Scientist: The target is CD1375-like domain-containing protein: MKTLQQLLAKAKAYLLQQRSIDMMIKLFAINIVEGRFPFHKVPTILKTKVKEQIVLIVGDDNQELIKELTESKEE

The starting antibody Fv, numbered sequentially along each chain, is: VH: QVQLVQSGAEVKKPGSSVKVSCKASGGSFRKSTISWVRQAPGQGLEWMGGIYPIFGTTNYAQKFQGRVTITADESTSTAYMELSSLRSEDTAVYYCAREELRTRGGKTEYWGRGTLVTVSS VL: DIQMTQSPSTLSASVGDRVTITCRASEGDGYYVAWYQQKPGKAPKLLIYKASTLQSGVPSRFSGSRSGTEFTLTISSLQPDDFATYYCQQSLYLPLTFGGGTKVEIK

Folding the sequences together gives this model.
Amino acid sequence: MKTLQQLLAKAKAYLLQQRSIDMMIKLFAINIVEGRFPFHKVPTILKTKVKEQIVLIVGDDNQELIKELTESKEE
Amino acid sequence: QVQLVQSGAEVKKPGSSVKVSCKASGGSFRKSTISWVRQAPGQGLEWMGGIYPIFGTTNYAQKFQGRVTITADESTSTAYMELSSLRSEDTAVYYCAREELRTRGGKTEYWGRGTLVTVSS
Amino acid sequence: DIQMTQSPSTLSASVGDRVTITCRASEGDGYYVAWYQQKPGKAPKLLIYKASTLQSGVPSRFSGSRSGTEFTLTISSLQPDDFATYYCQQSLYLPLTFGGGTKVEIK
């Protein structure tokens, strides 16, 4: 009984952490598309997922903008 | 091609609430930002807040925090702005405005025609 | 909040004049600034974004520039259609903020 409740509590905490990371990735992508944050400052472990969200936002047919947003430095 | 159609003018009493709608057509509603900007008679433009429908995230100007709620319904491509605890100073034209996220950011390209909200006793 | 101090508040000019409108941001650097035109009873219309990029369909007599925290909108040769009120807006920091506006009137 206690062991099961402890496992459920740990699973809930993990899911909340994952939801926070997912929201952070989305906020990075929004701020990069809006010109408020440069892509190169995204933590390395998140860059792939942030780029995926940028592509989702602007569309994968918009390769020029994707390149500008993800390969440009501070401008 | 992108059009924003706002709900009609409203007359409200102090202390009540108003909910203004903004129906978008054309483009991708999901891949846009919908902002609300108001303009009191003879005054300038004032940003109230906005929503990113793709993620459901909102941002509000601190002045309106606690009184304004902005929502979006993707199934109808409609954004809503509800302002509560109305006072006479809230008399203004309320615009919805749309930024297409598929273009370069930092621009609000499309505007509704505005909704006059008059708050009087 | 970033204050956008726009000047002048009113400007009288004749057709053919060169018109310059200024906005100054209260702090920070690297601002993304847009300029809007508004005629009585109508919604604002986007002219310039990212300080100097001309919006599609806007006449080339409109231009924008930046020097530090100071932003300018220039109309090289004022036309009858250009008598309106102009607003700057910064979009780098939330909340987004507008300048107080500049009314361009017939002299």

Colleague: All structures and effects on binding here come from computational prediction, not laboratory measurement.

Scientist: The first round puts methionine in place of heavy-chain Tyr52, which rests against the target's Ile30 and Glu34 and hydrogen-bonds to Glu34 and Arg36. Is that an upgrade?

Colleague: No, it's a predicted downgrade, so tyrosine stays. The variant has no reliable placement on the target. Methionine lacks both ring and hydroxyl, so it probably cannot serve this partly greasy, partly charged patch.

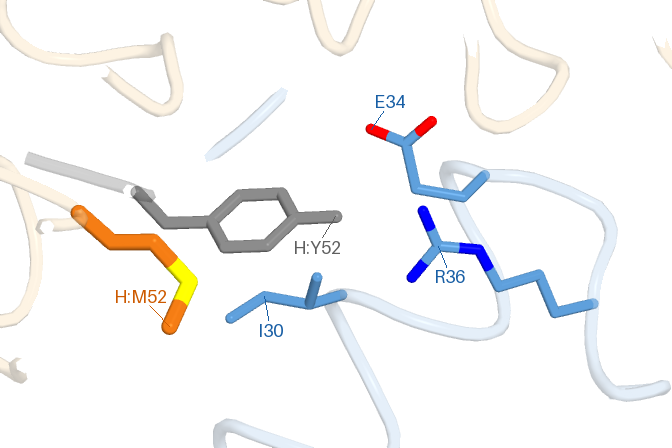
Methionine (orange) in place of heavy-chain Tyr52 (gray), with target Ile30, Glu34 and Arg36 (blue). In every panel, a dashed line is a polar contact in that particular model; some don't hold up in repeat predictions, and the text doesn't count them.

Scientist: Next is arginine in place of heavy-chain Lys31, which contacts target Ile57 and hydrogen-bonds to the backbone of target Leu56. Does that leave binding intact?

Colleague: Yes, and predicted binding improves greatly, making this the baseline. Arginine keeps those contacts and also bonds to the backbone of target Ile57. Its broad guanidinium group likely reaches neighboring carbonyls better than lysine's single amine.

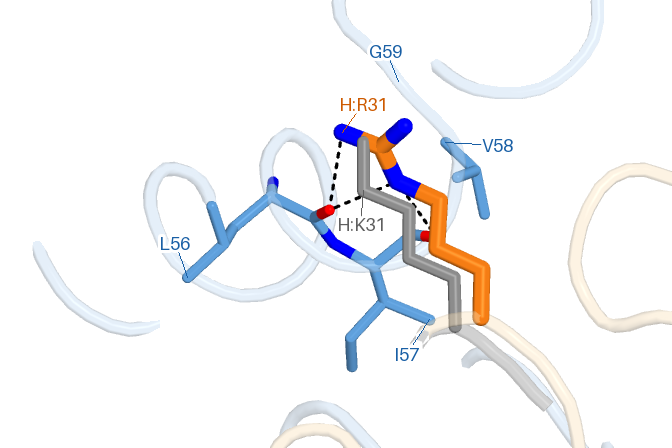
Arginine in place of heavy-chain Lys31, with target Leu56, Ile57, Val58 and Gly59.

Scientist: Now come phenylalanine in place of heavy-chain Tyr52, valine in place of heavy-chain Ile54, and phenylalanine in place of light-chain Leu92. Tyr52 has its earlier contacts, Ile54 leans on target Leu56 and Ile57, and Leu92 grazes target Gly35 and Arg36. Is the set beneficial?

Colleague: No, it is predicted to be highly detrimental and is dropped. No dependable arrangement emerges. Losing tyrosine's hydroxyl and trimming a hydrophobic contact could both hurt, but the blame cannot be divided.

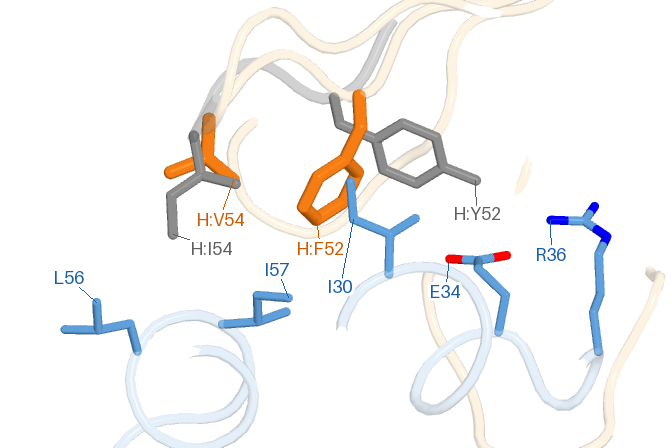
Phenylalanine in place of heavy-chain Tyr52 and valine in place of heavy-chain Ile54, with target Ile30, Glu34, Arg36, Leu56 and Ile57.

Scientist: Take glycine in place of heavy-chain Phe55, leucine in place of light-chain Tyr31, and serine in place of light-chain Tyr32. Phe55 lies against target Lys26, Ile30, Gln53 and Ile57, Tyr31 brushes target Glu75, and Tyr32 rests on target Gly35. Do these impair binding?

Colleague: Yes, predicted binding is severely impaired, and the baseline stands. The complex's geometry becomes uncertain. Removing Phe55's broadly contacting ring is a plausible cause, though three aromatics disappear together.

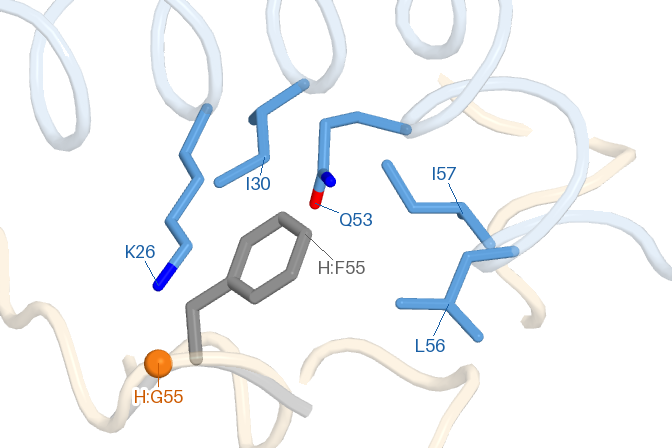
Glycine in place of heavy-chain Phe55, overlaid on the earlier pose, with target Lys26, Ile30, Gln53, Leu56 and Ile57.

Scientist: This round has lysine in place of heavy-chain Glu99, isoleucine in place of heavy-chain Arg102, and threonine in place of light-chain Tyr32. Glu99 sits near the target's like-charged Glu34, and Tyr32 on its Gly35. Arg102 contacts target Val58, bonds to its backbone, pairs with Asp61 and makes a backbone hydrogen bond to Asn62. Positive, negative or null for affinity?

Colleague: Strongly negative, by prediction, so none is kept. Lys99 forms a salt bridge with target Glu34 but sits near the positive Arg36. Ile102 retains only the Val58 packing, Thr32 hardly reaches Arg36, and heavy-chain Thr33 loses its bond to Glu34. The new bridge may simply be outweighed.

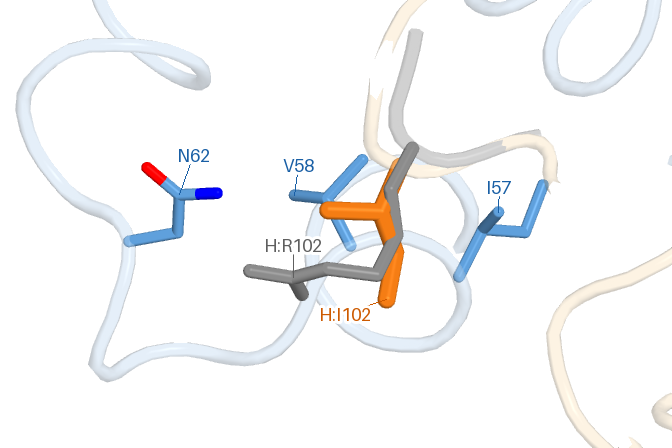
Isoleucine in place of heavy-chain Arg102, with the old binder overlaid on the new pose beside target Ile57, Val58 and Asn62.

Scientist: What about histidine in place of heavy-chain Glu99, that acid beside target Glu34? Is it an upgrade?

Colleague: Yes, a predicted upgrade, and it joins the baseline. Histidine only skims Glu34, while heavy-chain Leu101 gains packing on Glu34 and light-chain Leu92 on target Arg36. A mostly neutral residue probably relieves repulsion from Glu34 without repelling Arg36.

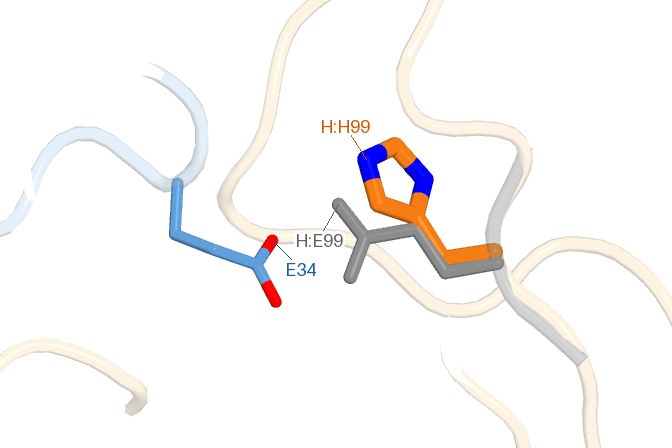
Histidine in place of heavy-chain Glu99, with target Glu34.

Scientist: Then aspartate in place of light-chain Ser91, which now just grazes target Arg36. Is binding left intact?

Colleague: No, predicted binding suffers badly, so serine remains. Asp91 makes a backbone hydrogen bond to Arg36, but no salt bridge, and the binder shifts on the target. That contact doesn't explain the loss, though an unpaired charge might be costly here.

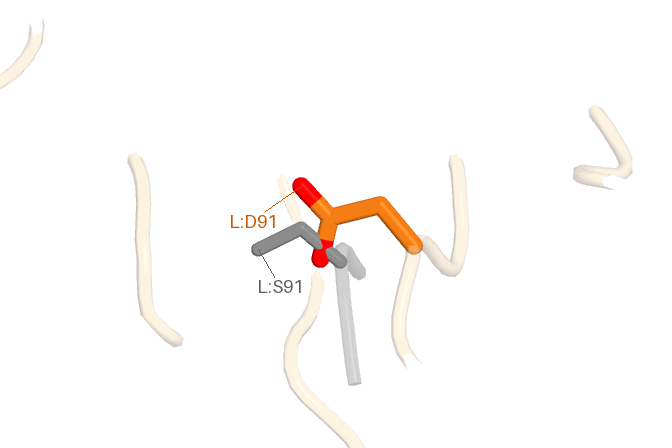
Aspartate in place of light-chain Ser91, with no target residue close enough to draw.

Scientist: Consider asparagine in place of heavy-chain Arg102, which in this baseline packs against target Val58 and bonds through its backbone to Asn62. Is that beneficial?

Colleague: No, it is inconsequential in the prediction, and arginine stays. Asparagine preserves both interactions, although heavy-chain Arg104 loses touch with target Leu65. The charge at position 102 seems dispensable in this setting.

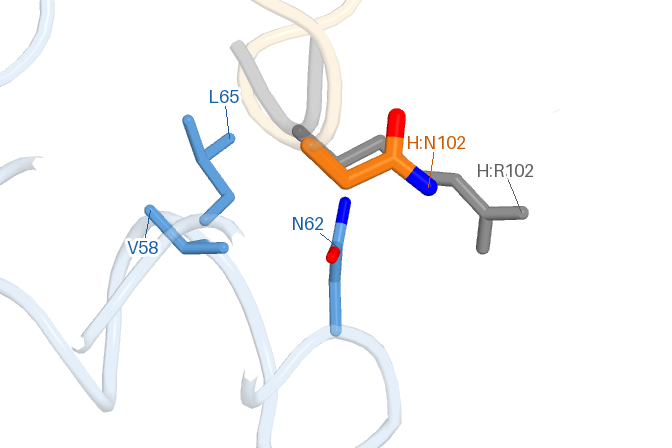
Asparagine in place of heavy-chain Arg102, with target Val58, Asn62 and Leu65.

Scientist: Does tyrosine in place of heavy-chain Phe55, the ring against target Lys26, Ile30, Gln53 and Ile57, impair binding?

Colleague: No, predicted binding is about the same, and the baseline is unchanged. Tyrosine keeps that packing and adds a hydrogen bond to Gln53. The ring probably does the work, with the new bond merely replacing one to water.

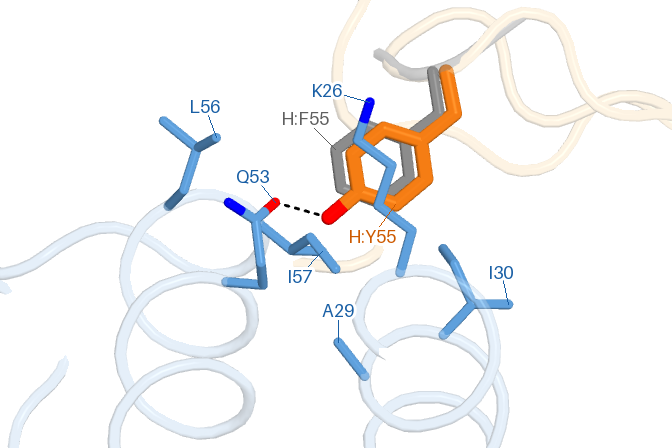
Tyrosine in place of heavy-chain Phe55, with target Lys26, Ile30, Gln53 and Ile57.

Scientist: Next, the heavy chain takes glycine in place of Arg31, valine in place of Ile54, and leucine in place of Phe55. All three old residues touch target Ile57, with Arg31 bonding to the backbone there and at Leu56. How do you rate that for affinity?

Colleague: Most likely very negative, going by the prediction, so the set is discarded. The binder finds no convincing position. Each edit shrinks a side chain on the same target patch, which may collectively undo the fit.

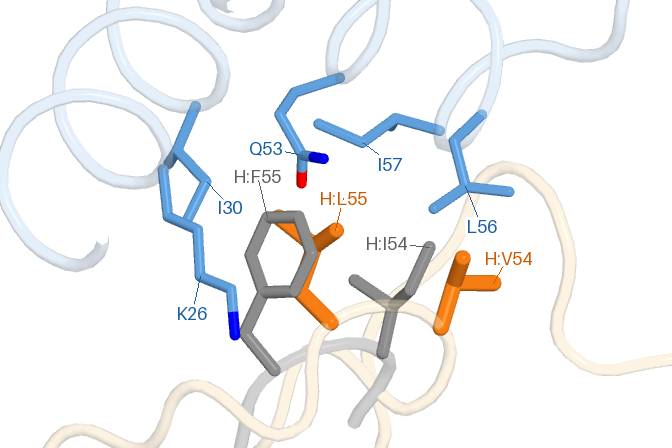
Leucine in place of heavy-chain Phe55 and valine in place of heavy-chain Ile54, with target Lys26, Ile30, Gln53, Leu56 and Ile57.

Scientist: Is aspartate in place of heavy-chain Phe55 an upgrade, where the ring meets target Lys26, Ile30, Gln53 and Ile57?

Colleague: No, it's a large predicted downgrade, and phenylalanine stays. Aspartate makes no lasting contact, even with Lys26. Heavy-chain Thr57 loses target Met23, though heavy-chain Arg31 picks up target Val58. A short, charged side chain presumably cannot cover this largely nonpolar surface as either ring does.

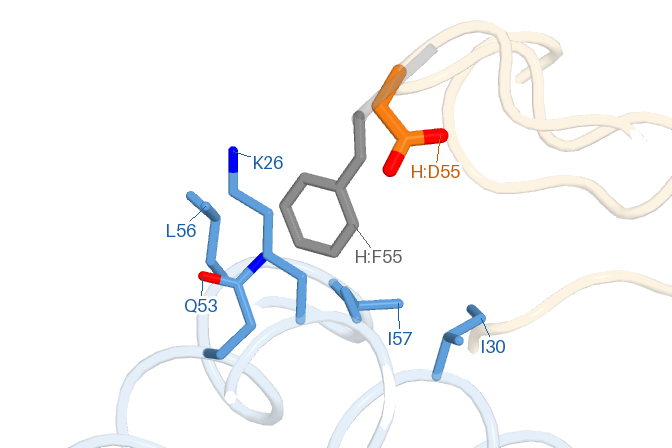
Aspartate in place of heavy-chain Phe55, with target Lys26, Ile30, Gln53, Leu56 and Ile57.

Scientist: Now isoleucine in place of heavy-chain Thr57, asparagine in place of light-chain Tyr32, and tyrosine in place of light-chain Leu96. Thr57 touches target Met23, Tyr32 rests on target Gly35, and Leu96 has no consistent partner. Does binding stay intact?

Colleague: Yes, and it is predicted to improve, so all three enter the baseline. Heavy-chain Ile57 spans target Met23 and Leu27, Asn32 bonds to the backbone of target Glu34 and Gly35, and Tyr96 packs against and bonds to target Arg36. Heavy-chain Arg104 trades packing on target Leu65 for Glu68. Extra hydrophobic coverage and polar pairing could each help, but this round cannot separate them.

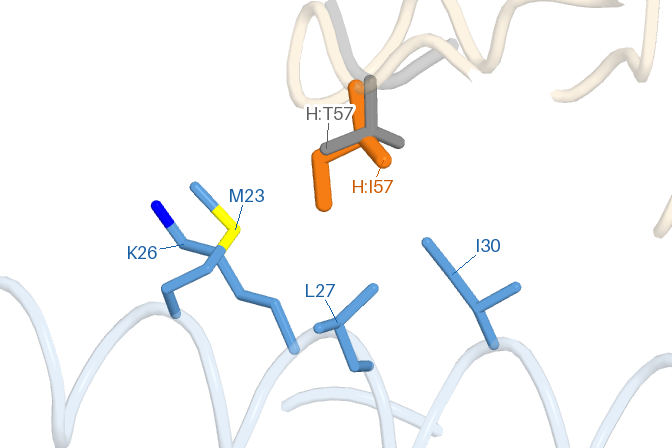
Isoleucine in place of heavy-chain Thr57, with target Met23, Lys26, Leu27 and Ile30.

Scientist: Is histidine in place of heavy-chain Thr33, which only brushes target Glu34, beneficial?

Colleague: No, it is predicted to make little difference and isn't adopted. Histidine is just as peripheral. Light-chain Leu94 gains packing on target Arg36, while light-chain Tyr96 loses its packing there and Ser91 its bond. Heavy-chain Gly106 also loses its backbone bond with target Glu34. These contacts seem able to rearrange at little cost.

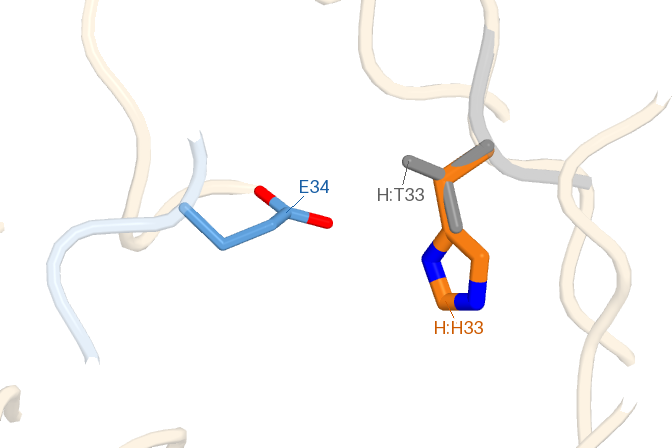
Histidine in place of heavy-chain Thr33, with target Glu34.

Scientist: Does leucine in place of light-chain Tyr96, which packs against and bonds to target Arg36, impair binding?

Colleague: No, predicted binding holds about level, and the baseline keeps tyrosine. Leucine scarcely reaches Arg36, light-chain Asn32 loses its bond to target Glu34, and heavy-chain Phe55 loses target Gln53. Since this reverses one of the three edits just adopted, their gain probably comes from heavy-chain Ile57, light-chain Asn32 or both.

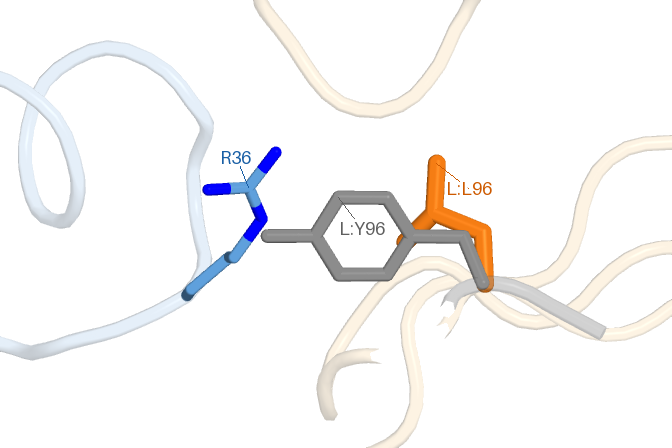
Leucine in place of light-chain Tyr96, with target Arg36.

Scientist: Rate leucine in place of heavy-chain Tyr52, which still packs on target Ile30 and Glu34 and bonds to Glu34 and Arg36.

Colleague: Negative for predicted affinity, so tyrosine is retained. Leucine keeps only Ile30. Heavy-chain Leu101 gains that contact too, but heavy-chain Phe55 loses it, heavy-chain Arg102 leaves target Val58, and light-chain Ser91 loses its bond to Arg36. As with methionine, hydrophobic bulk alone seems insufficient.

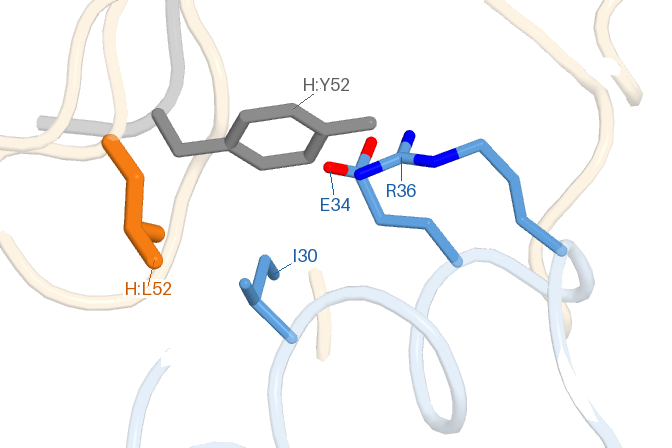
Leucine in place of heavy-chain Tyr52, with target Ile30, Glu34 and Arg36.

Scientist: Is aspartate in place of heavy-chain Gly105, which lightly touches target Val33 and Glu34, an upgrade?

Colleague: No, it's a predicted downgrade, and glycine stays. Aspartate finds no stable partner. Heavy-chain Gly106 and light-chain Asn32 lose their bonds to the target's backbone around Glu34 and Gly35. New bonds from heavy-chain His99 to Glu34 and light-chain Leu92 to Arg36, plus heavy-chain Arg104 packing on target Leu65, apparently don't compensate. The loop may need glycine's flexibility, or Glu34 may repel the acid.

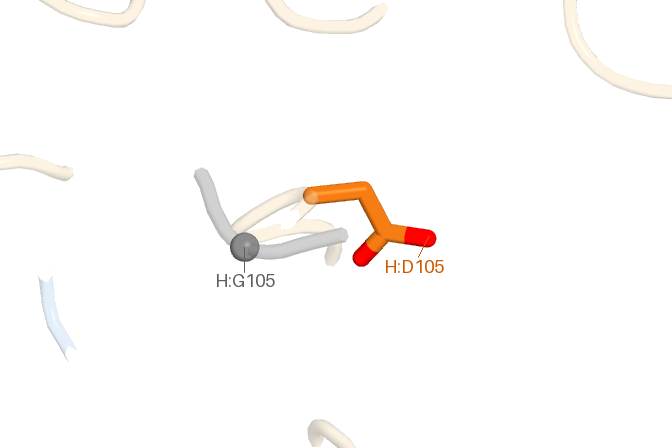
Aspartate in place of heavy-chain Gly105, with the old binder overlaid on the new pose and no target residue close enough to draw.

Scientist: Which design comes out best overall?

Colleague: The one carrying heavy-chain Arg31, Ile57 and His99 with light-chain Asn32 and Tyr96. It has a confidently modelled interface and is predicted to bind far better than the start: VH: QVQLVQSGAEVKKPGSSVKVSCKASGGSFRRSTISWVRQAPGQGLEWMGGIYPIFGITNYAQKFQGRVTITADESTSTAYMELSSLRSEDTAVYYCARHELRTRGGKTEYWGRGTLVTVSS VL: DIQMTQSPSTLSASVGDRVTITCRASEGDGYNVAWYQQKPGKAPKLLIYKASTLQSGVPSRFSGSRSGTEFTLTISSLQPDDFATYYCQQSLYLPYTFGGGTKVEIK

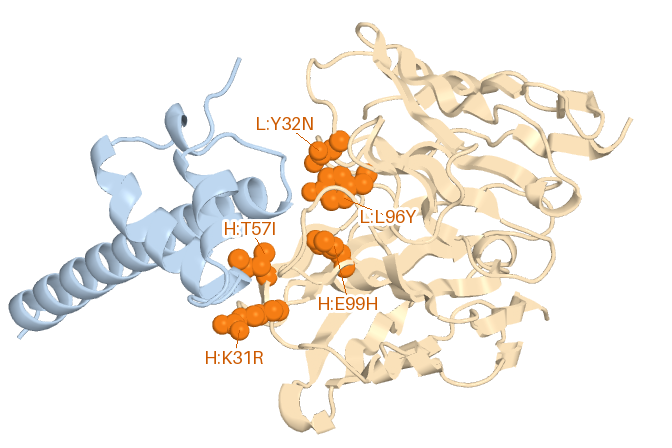
The final complex, with the target pale blue, the binder pale orange and side chains that differ from the start as orange spheres.

Scientist: So what does this target want from a binder?

Colleague: The predictions favor nonpolar coverage of its helices around Ile30, Leu56 and Ile57, with an aromatic ring at heavy-chain 55, flanked by heavy-chain Ile54 and Leu101. Heavy-chain Ile57 may usefully extend that coverage to target Met23 and Leu27. Arginine at heavy-chain 31 suits the backbone of target Leu56 and Ile57.

Around target Glu34, Gly35 and Arg36, they favor uncharged hydrogen bonding: tyrosine at heavy-chain 52 and possibly asparagine at light-chain 32, with mostly neutral histidine at heavy-chain 99 and glycine at heavy-chain 105. Heavy-chain 33 and 102 and light-chain 96 show some tolerance.

They disfavor replacing heavy-chain Tyr52, shrinking the hydrophobic contacts, and placing acids at heavy-chain 55, 99 or 105 or light-chain 91. An extra hydrogen bond alone is no assurance of better predicted binding.